Mutating a minibinder against a PaaI family thioesterase

The target is a PaaI family thioesterase from Eubacteriales: MDEKNRTGLTESAEEGGTFADAWKHGKEPGTGPEDFRKLVGFEIVERGMGYAKGELAVKPCHLNVLGVIHGGVLFTIADTTSGAAASAGRPYAVPTVNGSINYLKAGKNTEKIIAEAEEIKNGRNFSVCVCSIYDDRGELLATTTMTFFHLMPPAGQ

The starting minibinder is: SLRAELEELLARARGVMTAKDMKEVLERLYAAIDSEKEKKMIQRLLDSESLEDDAYLEDGFNRFEFLLKQVETEPAVKVLREVLARAERRARQ

In silico complex, binder last:
Amino acid sequence: MDEKNRTGLTESAEEGGTFADAWKHGKEPGTGPEDFRKLVGFEIVERGMGYAKGELAVKPCHLNVLGVIHGGVLFTIADTTSGAAASAGRPYAVPTVNGSINYLKAGKNTEKIIAEAEEIKNGRNFSVCVCSIYDDRGELLATTTMTFFHLMPPAGQ
Amino acid sequence: SLRAELEELLARARGVMTAKDMKEVLERLYAAIDSEKEKKMIQRLLDSESLEDDAYLEDGFNRFEFLLKQVETEPAVKVLREVLARAERRARQ
């Protein structure tokens, strides 16, 4: 897949309308300089068919006033990593439909967190992924179940 | 090269191979490789609804192609070549 910049490729400008339609035209999510993944500092470090691994170097902005990693940060990396696993080999968008997270241990005194996502259901219209998030000592901080919709274009598009 | 041959075979296979053909390639590849990580990837695709029948053949092939390019081994090329040759003969009849 090309790493196209948004300049010169404005296919989304031809199609008004829904959020889903924005995925039709050559603009890769997370490729802009201001994208949310870059803002958070999360990287997908491994991706395969139905699998992805992500890493986040922990910074002060990720911590609450108690020095614990914000639950929203953990949900964000689980969603992104799971989406990478679900989207592998699919030339269409797979937006998140639902996510459930269990916070199992406070994320404290760690320089890095690691997310590992696996697609456990490859359905016709939906994928389900599980993701486990660990600290740099291998302690399990959180688990998620995420459901993604397969935003396939109609036949012939 | 191995990559070049794999890509050529996959280009020929698209639109020719059925879900059953793809499953055969995956099953034979599973038996031929030693990597547990790669075996798990193959098993995930074998267990998917995309290869249950030919209803979503294009989606199934997209994932099949992605997987074979990621595994990229001599056994994959050999098995794909053999199954594709049979599928091509079938299509000419």

All structures here are computed, so every effect on binding is a prediction rather than a measurement.

What do R63H and F66W do in round 1? On binder helix 4, R63 touches target M49 and the like-charged R90, hydrogen bonds to the A88 backbone and pairs with E119. Binder F66 covers target G48, M49, A88 and G89.

Prediction: The variant is a much poorer predicted binder, with no reliable placement on the target. Tryptophan may be too large for this patch, but either mutation could be responsible.

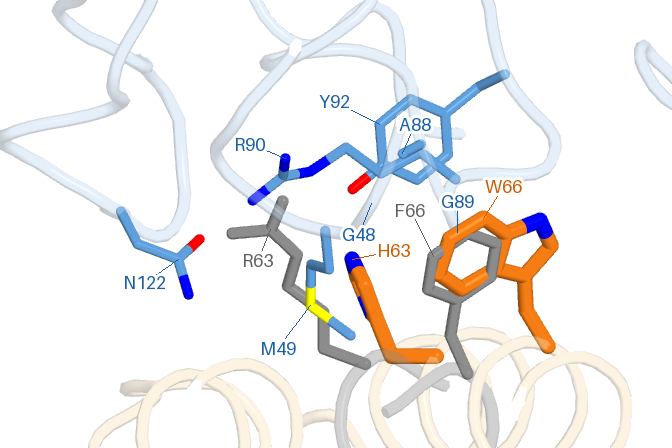
Binder R63H and F66W near target M49, A88 and R90, with old side chains gray, new ones orange and target residues blue. Each close-up shows one of several predicted models, with close polar atoms joined by dashes; the discussion ignores those that don't recur across predictions.

How do Y56E and N62A fare in round 2? Binder loop residue Y56 rests against target R124 and M152, while N62 on helix 4 touches target P91.

Prediction: They give a poorer predicted binder than the start. Its position is uncertain, so lost packing is only a possible explanation.

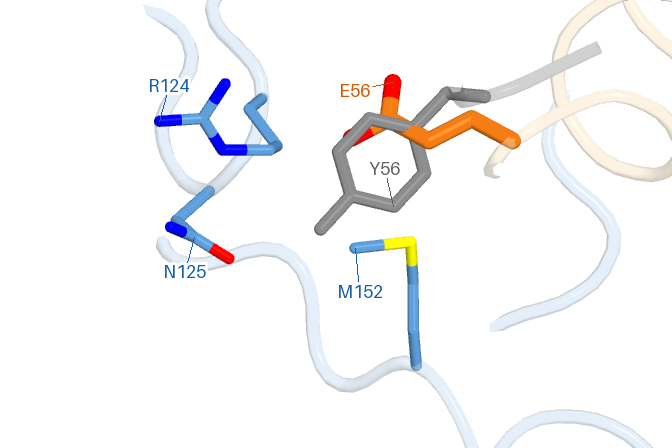
Binder Y56E beside target R124, N125 and M152.

What if round 3 pairs E49S with R63H? Binder loop residue E49 forms a salt bridge with target K121, touches G123 and hydrogen bonds to the backbones of N122 and R124. Binder R63 reaches target M49, A88, R90 and E119.

Prediction: This is a far poorer predicted binder, without a dependable pose. Removing salt bridges at both positions may contribute.

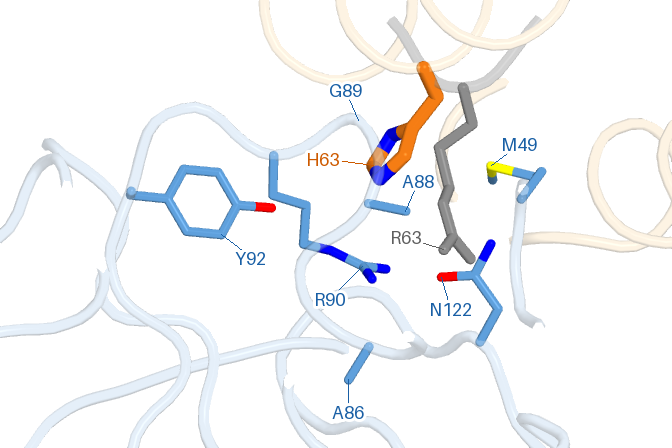
Binder R63H near target M49, A88, G89 and R90.

What does R63Q do alone in round 4? It removes the binder arginine that pairs with target E119 but also lies close to positive R90.

Prediction: The result is a better predicted binder and becomes the current lead. Q63 packs against target M49 and G89 and hydrogen bonds to N122. A neutral amide probably relieves repulsion from R90 while still offering a polar contact, outweighing the lost salt bridge.

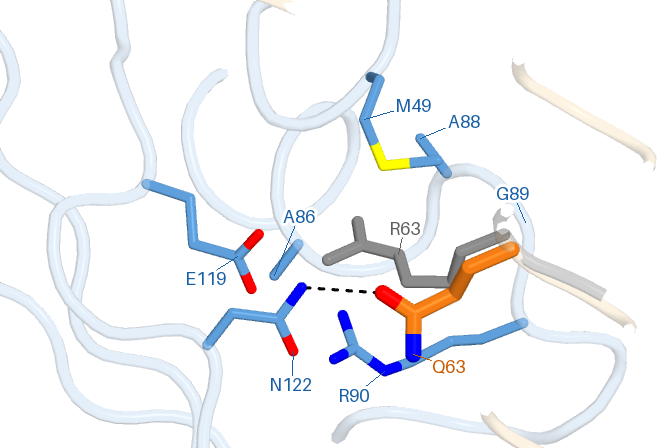
Binder R63Q among target M49, G89, R90, E119 and N122.

What comes of S50D and L67Y in round 5? Binder S50, in the loop, only grazes target R124, and L67 on helix 4 leans on target M49.

Prediction: Compared with the current lead, this is a much poorer predicted binder. Its contacts cannot be trusted, though tyrosine might fit less neatly than leucine against the methionine.

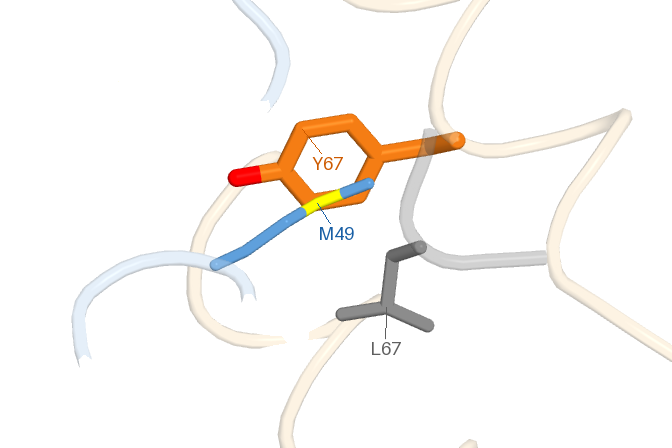
Binder L67Y next to target M49.

How about E49H with L67Y in round 6? Binder E49 holds the target stretch from K121 to R124, and binder L67 touches target M49.

Prediction: The pair makes a far poorer predicted binder, with no convincing placement. Histidine gives up the negative charge that suits K121, but the tyrosine, shared with the previous round, is also suspect.

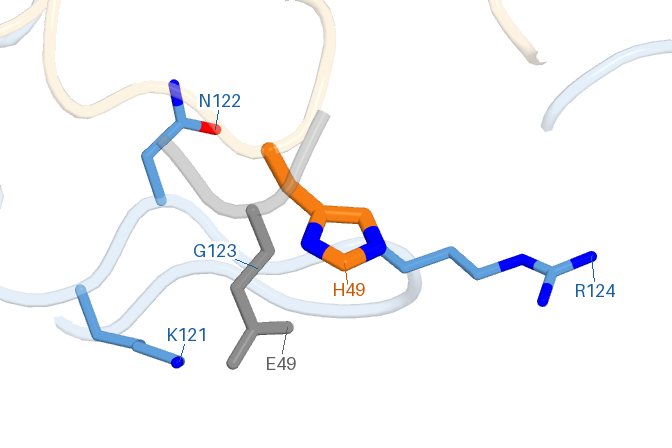
Binder E49H facing target K121, N122, G123 and R124.

What happens with S48Y in round 7? Binder S48, in the loop just after helix 3, sits against target N122 and hydrogen bonds to it.

Prediction: A much poorer predicted binder results. Y48 still touches N122, but binder E49 loses its backbone hydrogen bond to that residue, and binder D53 loses its salt bridge with target R124. Binder R44 shifts a hydrogen bond from the backbone of target M49 to that of E119. The ring probably pushes the loop out of place.

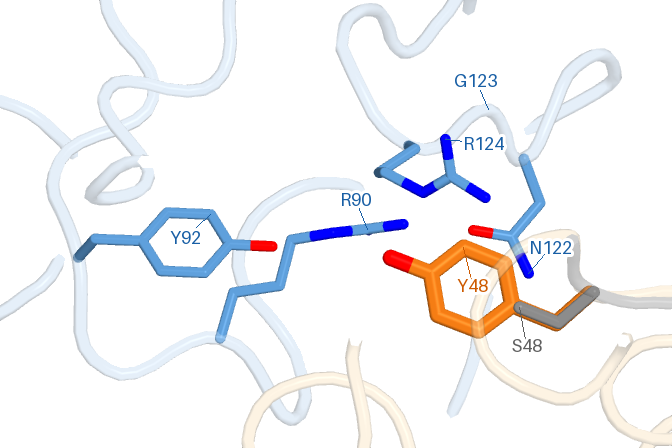
Binder S48Y near target N122, G123 and R124, with the old binder laid onto the new pose.

Where do S48F and E52K lead in round 8? In the binder loop, S48 hydrogen bonds to target N122, while E52 just brushes target R124.

Prediction: They yield a far poorer predicted binder. F48 touches target M49 and N122, and K52 finds no lasting partner. Binder E49 loses its backbone bond to target N122 and its packing against G123 and R124. The resemblance to S48Y suggests crowding at position 48, although the charge reversal may contribute.

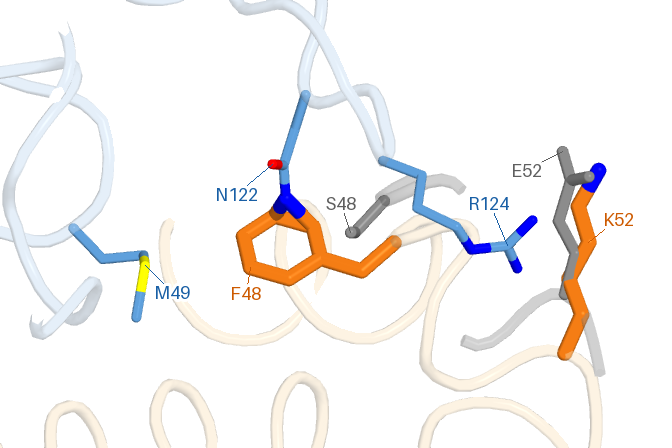
Binder S48F and E52K with target M49, N122 and R124.

What is the effect of D59A and F66Q in round 9? On binder helix 4, D59 hydrogen bonds to target Y92 and touches M152. Binder F66 lies across target G48, M49, A88 and G89.

Prediction: This variant is a much poorer predicted binder and cannot be placed reliably. Glycines leave backbone exposed for a flat ring to cover, which glutamine may do less well, but alanine also removes a hydrogen bonding group.

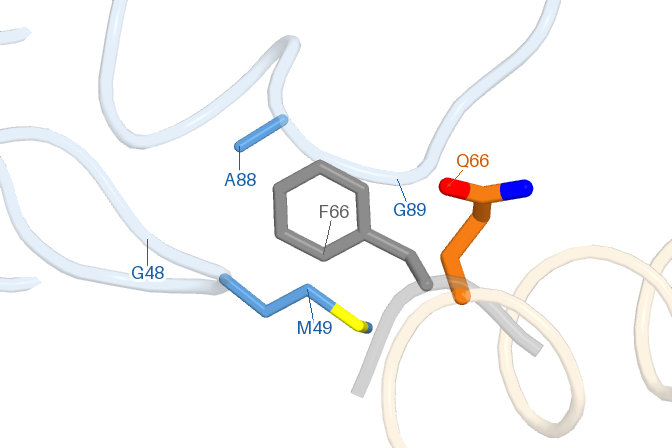
Binder F66Q over target G48, M49, A88 and G89.

How does round 10 go with E52N and Q63M? Binder E52 hardly reaches target R124, while binder Q63 touches target M49 and G89 and hydrogen bonds to N122.

Prediction: It produces a far poorer predicted binder. N52 has no stable contact, and M63 keeps the packing without the hydrogen bond. The backbone of binder E49 loses its bonds to target N122 and R124, though binder K40 gains a salt bridge with target E118. The glutamine may help seat the loop, but its effect is not isolated here.

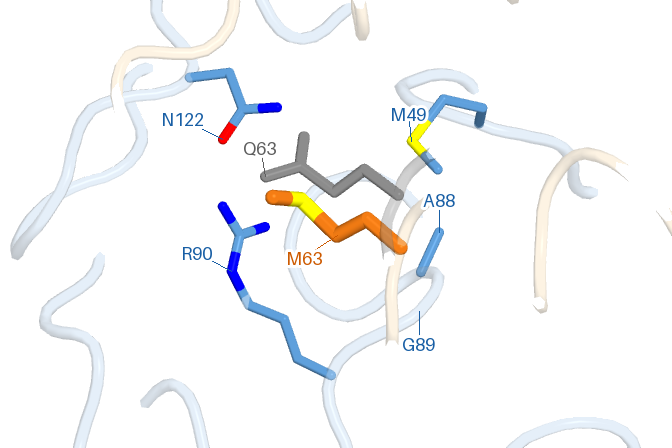
Binder Q63M beside target M49, G89 and N122.

What about S48T in round 11? This adds a methyl group to the binder serine that hydrogen bonds to target N122.

Prediction: The design is a much poorer predicted binder. T48 keeps the serine's contacts and adds a hydrogen bond to the N122 backbone, so the contacts do not explain the drop. A branched side chain may strain this loop.

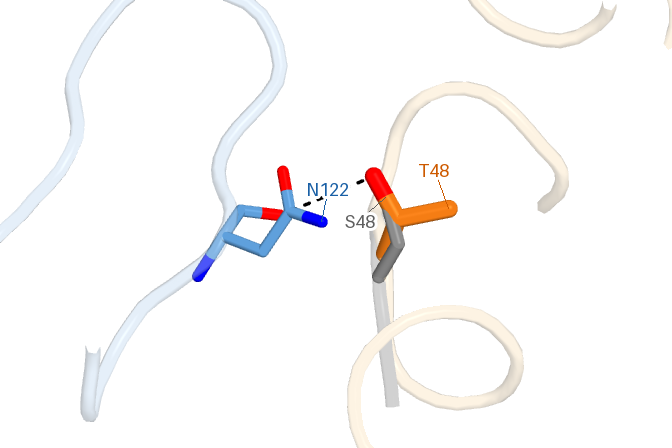
Binder S48T against target N122.

What follows from D59W and Q63S in round 12? Binder D59 meets target Y92 and M152, and binder Q63 meets target M49, G89 and N122.

Prediction: Together they make a far poorer predicted binder, with no trustworthy pose. Tryptophan could crowd Y92, and serine could be too short to reach N122.

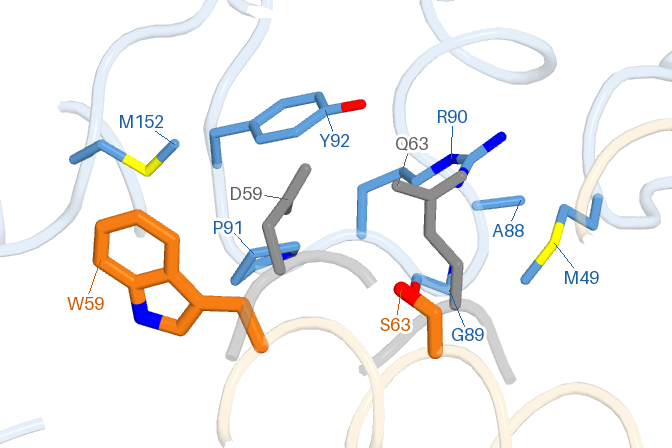
Binder Q63S and D59W near target M49, G89, Y92 and M152.

What does Y56D do in round 13? The binder tyrosine lies against target R124 and M152.

Prediction: It leaves a comparable predicted binder, and the current lead stays. D56 exchanges the ring's packing for a salt bridge with R124, which seems to be a roughly even trade.

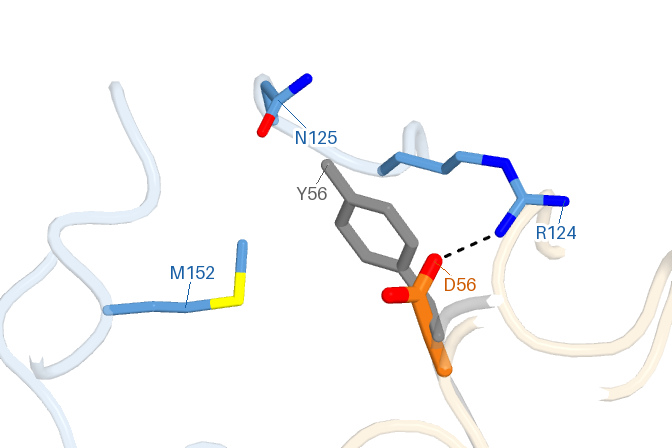
Binder Y56D alongside target R124, N125 and M152.

How do E49D and N62E perform in round 14? Binder E49 pairs with target K121 and runs along N122 to R124, while binder N62 touches target P91.

Prediction: The variant is a poorer predicted binder. D49 keeps the salt bridge and its own backbone's bonds, but lacks the hydrogen bond to the backbone of R124. E62 still touches P91. Aspartate's shorter reach may matter, as may the added charge at 62.

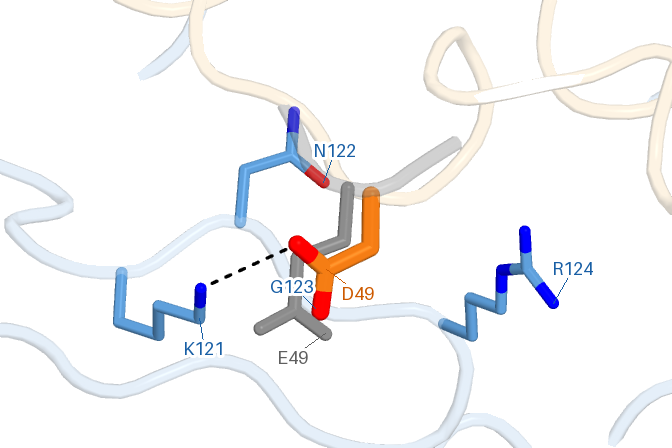
Binder E49D along target K121, N122, G123 and R124.

What do M41F and D47N bring in round 15? Both sit on binder helix 3, where M41 contacts target G48 and M49, and D47 scarcely meets target N122.

Prediction: They give a better predicted binder, and both join R63Q in the current lead. F41 extends the packing to target Y51, while N47 stays marginal. Binder R44 and L45 now pack against target M49, which binder Q63 leaves. Broader nonpolar coverage is the likely reason, though neither mutation is tested alone.

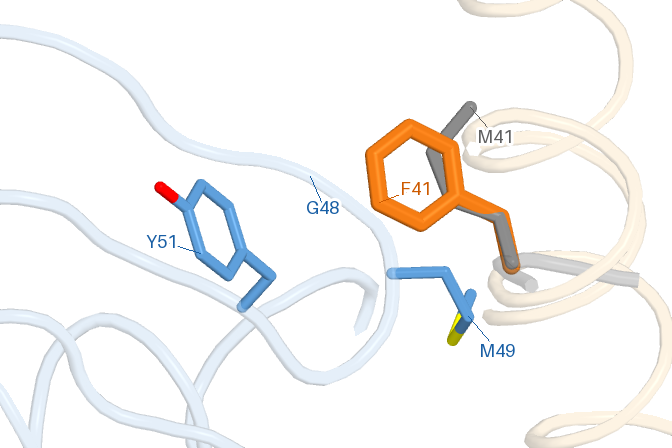
Binder M41F with target G48, M49 and Y51.

What happens with A19N and S48A in round 16? A19 on binder helix 2 has no consistent target contact, and binder S48 hydrogen bonds to target N122.

Prediction: This is a better predicted binder, so both mutations enter the current lead. N19 stays out of contact, and A48 touches N122 without the hydrogen bond. Binder E49 trades a hydrogen bond from its own backbone for a salt bridge with target R124, and binder Y56 gains a hydrogen bond to target N125. Small size seems to matter more than a hydroxyl at 48, although A19N may contribute.

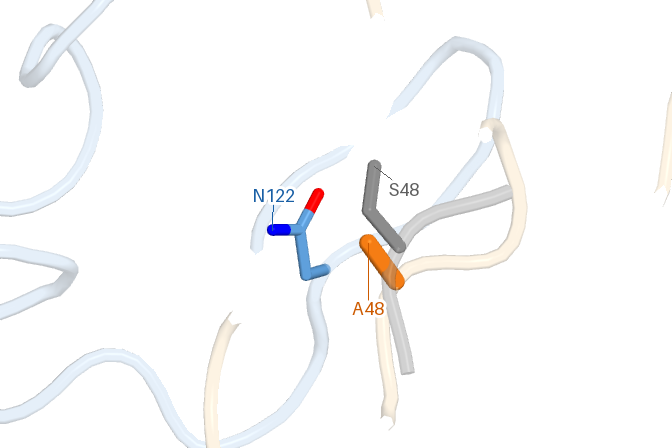
Binder S48A beside target N122.

How do D59W and Q63W fare in round 17? Binder D59 contacts target Y92 and M152, while binder Q63 touches target G89 and hydrogen bonds to N122.

Prediction: A much poorer predicted binder emerges, its placement uncertain. Bulky rings probably fit badly where compact polar groups made hydrogen bonds.

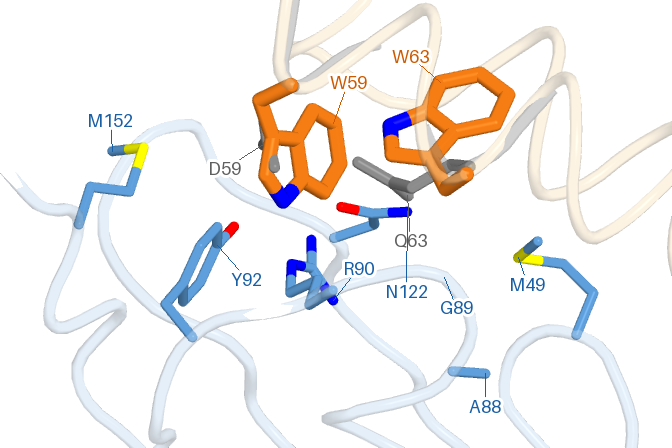
Binder D59W and Q63W near target G89, Y92, N122 and M152, with the variant laid onto the earlier design's pose.

What if round 18 combines Y56D with F66N? Binder Y56 contacts target R124, N125 and M152, and binder F66 spans target G48, M49, A88 and G89.

Prediction: The combination is a far poorer predicted binder. N66 reaches only G89, and D56 has no steady partner. Binder F41 leaves target Y51, and binder E52 replaces E49 in pairing with target R124. Losing the ring at 66 is the likelier cause, since Y56D alone changes little, albeit in an earlier lead.

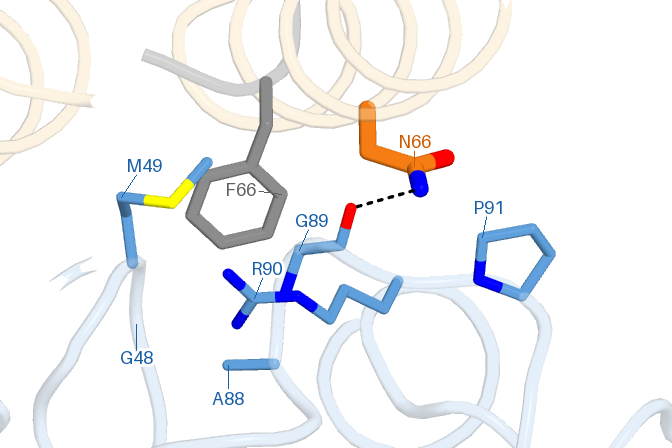
Binder F66N near target G48, M49, A88 and G89.

The best design overall comes from round 16. It carries A19N, M41F, D47N, S48A and R63Q, and is a far better predicted binder than the start, with a confidently modeled interface.

Its sequence is: SLRAELEELLARARGVMTNKDMKEVLERLYAAIDSEKEKKFIQRLLNAESLEDDAYLEDGFNQFEFLLKQVETEPAVKVLREVLARAERRARQ

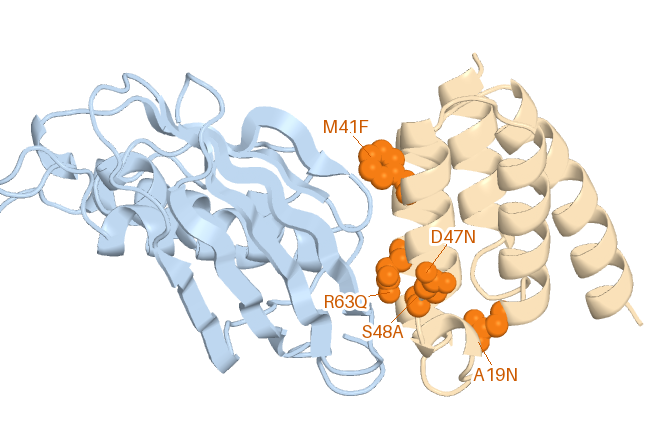
The whole final complex, with the target pale blue, the binder pale orange and side chains that differ from the start as orange spheres.

What does this target want from a binder? The predictions favor nonpolar cover around target G48 and M49, supplied by binder F41, F66 and L67, with the rings extending to target Y51, A88 and G89. Around that patch, binder K37 and R44 pair with target E46 and E118, and binder Q70 bonds to the target backbone, though these positions are never varied.

Along target K121 to R124, the predictions favor a small, unbranched residue at binder 48 and glutamate at 49, whose backbone bonds to target N122 while its charge, with that of binder D53, meets the positive side chains. Binder 63 does best as neutral, polar glutamine, and 56 accepts aspartate in place of tyrosine in one setting.

The clearest thing to avoid is bulk or branching at binder 48, and a positive charge beside target R90 also appears unfavorable. Replacing binder E49, D59, N62, F66 or L67 always gives a poorer predicted binder here, but only in paired mutations, so the cost of each remains uncertain.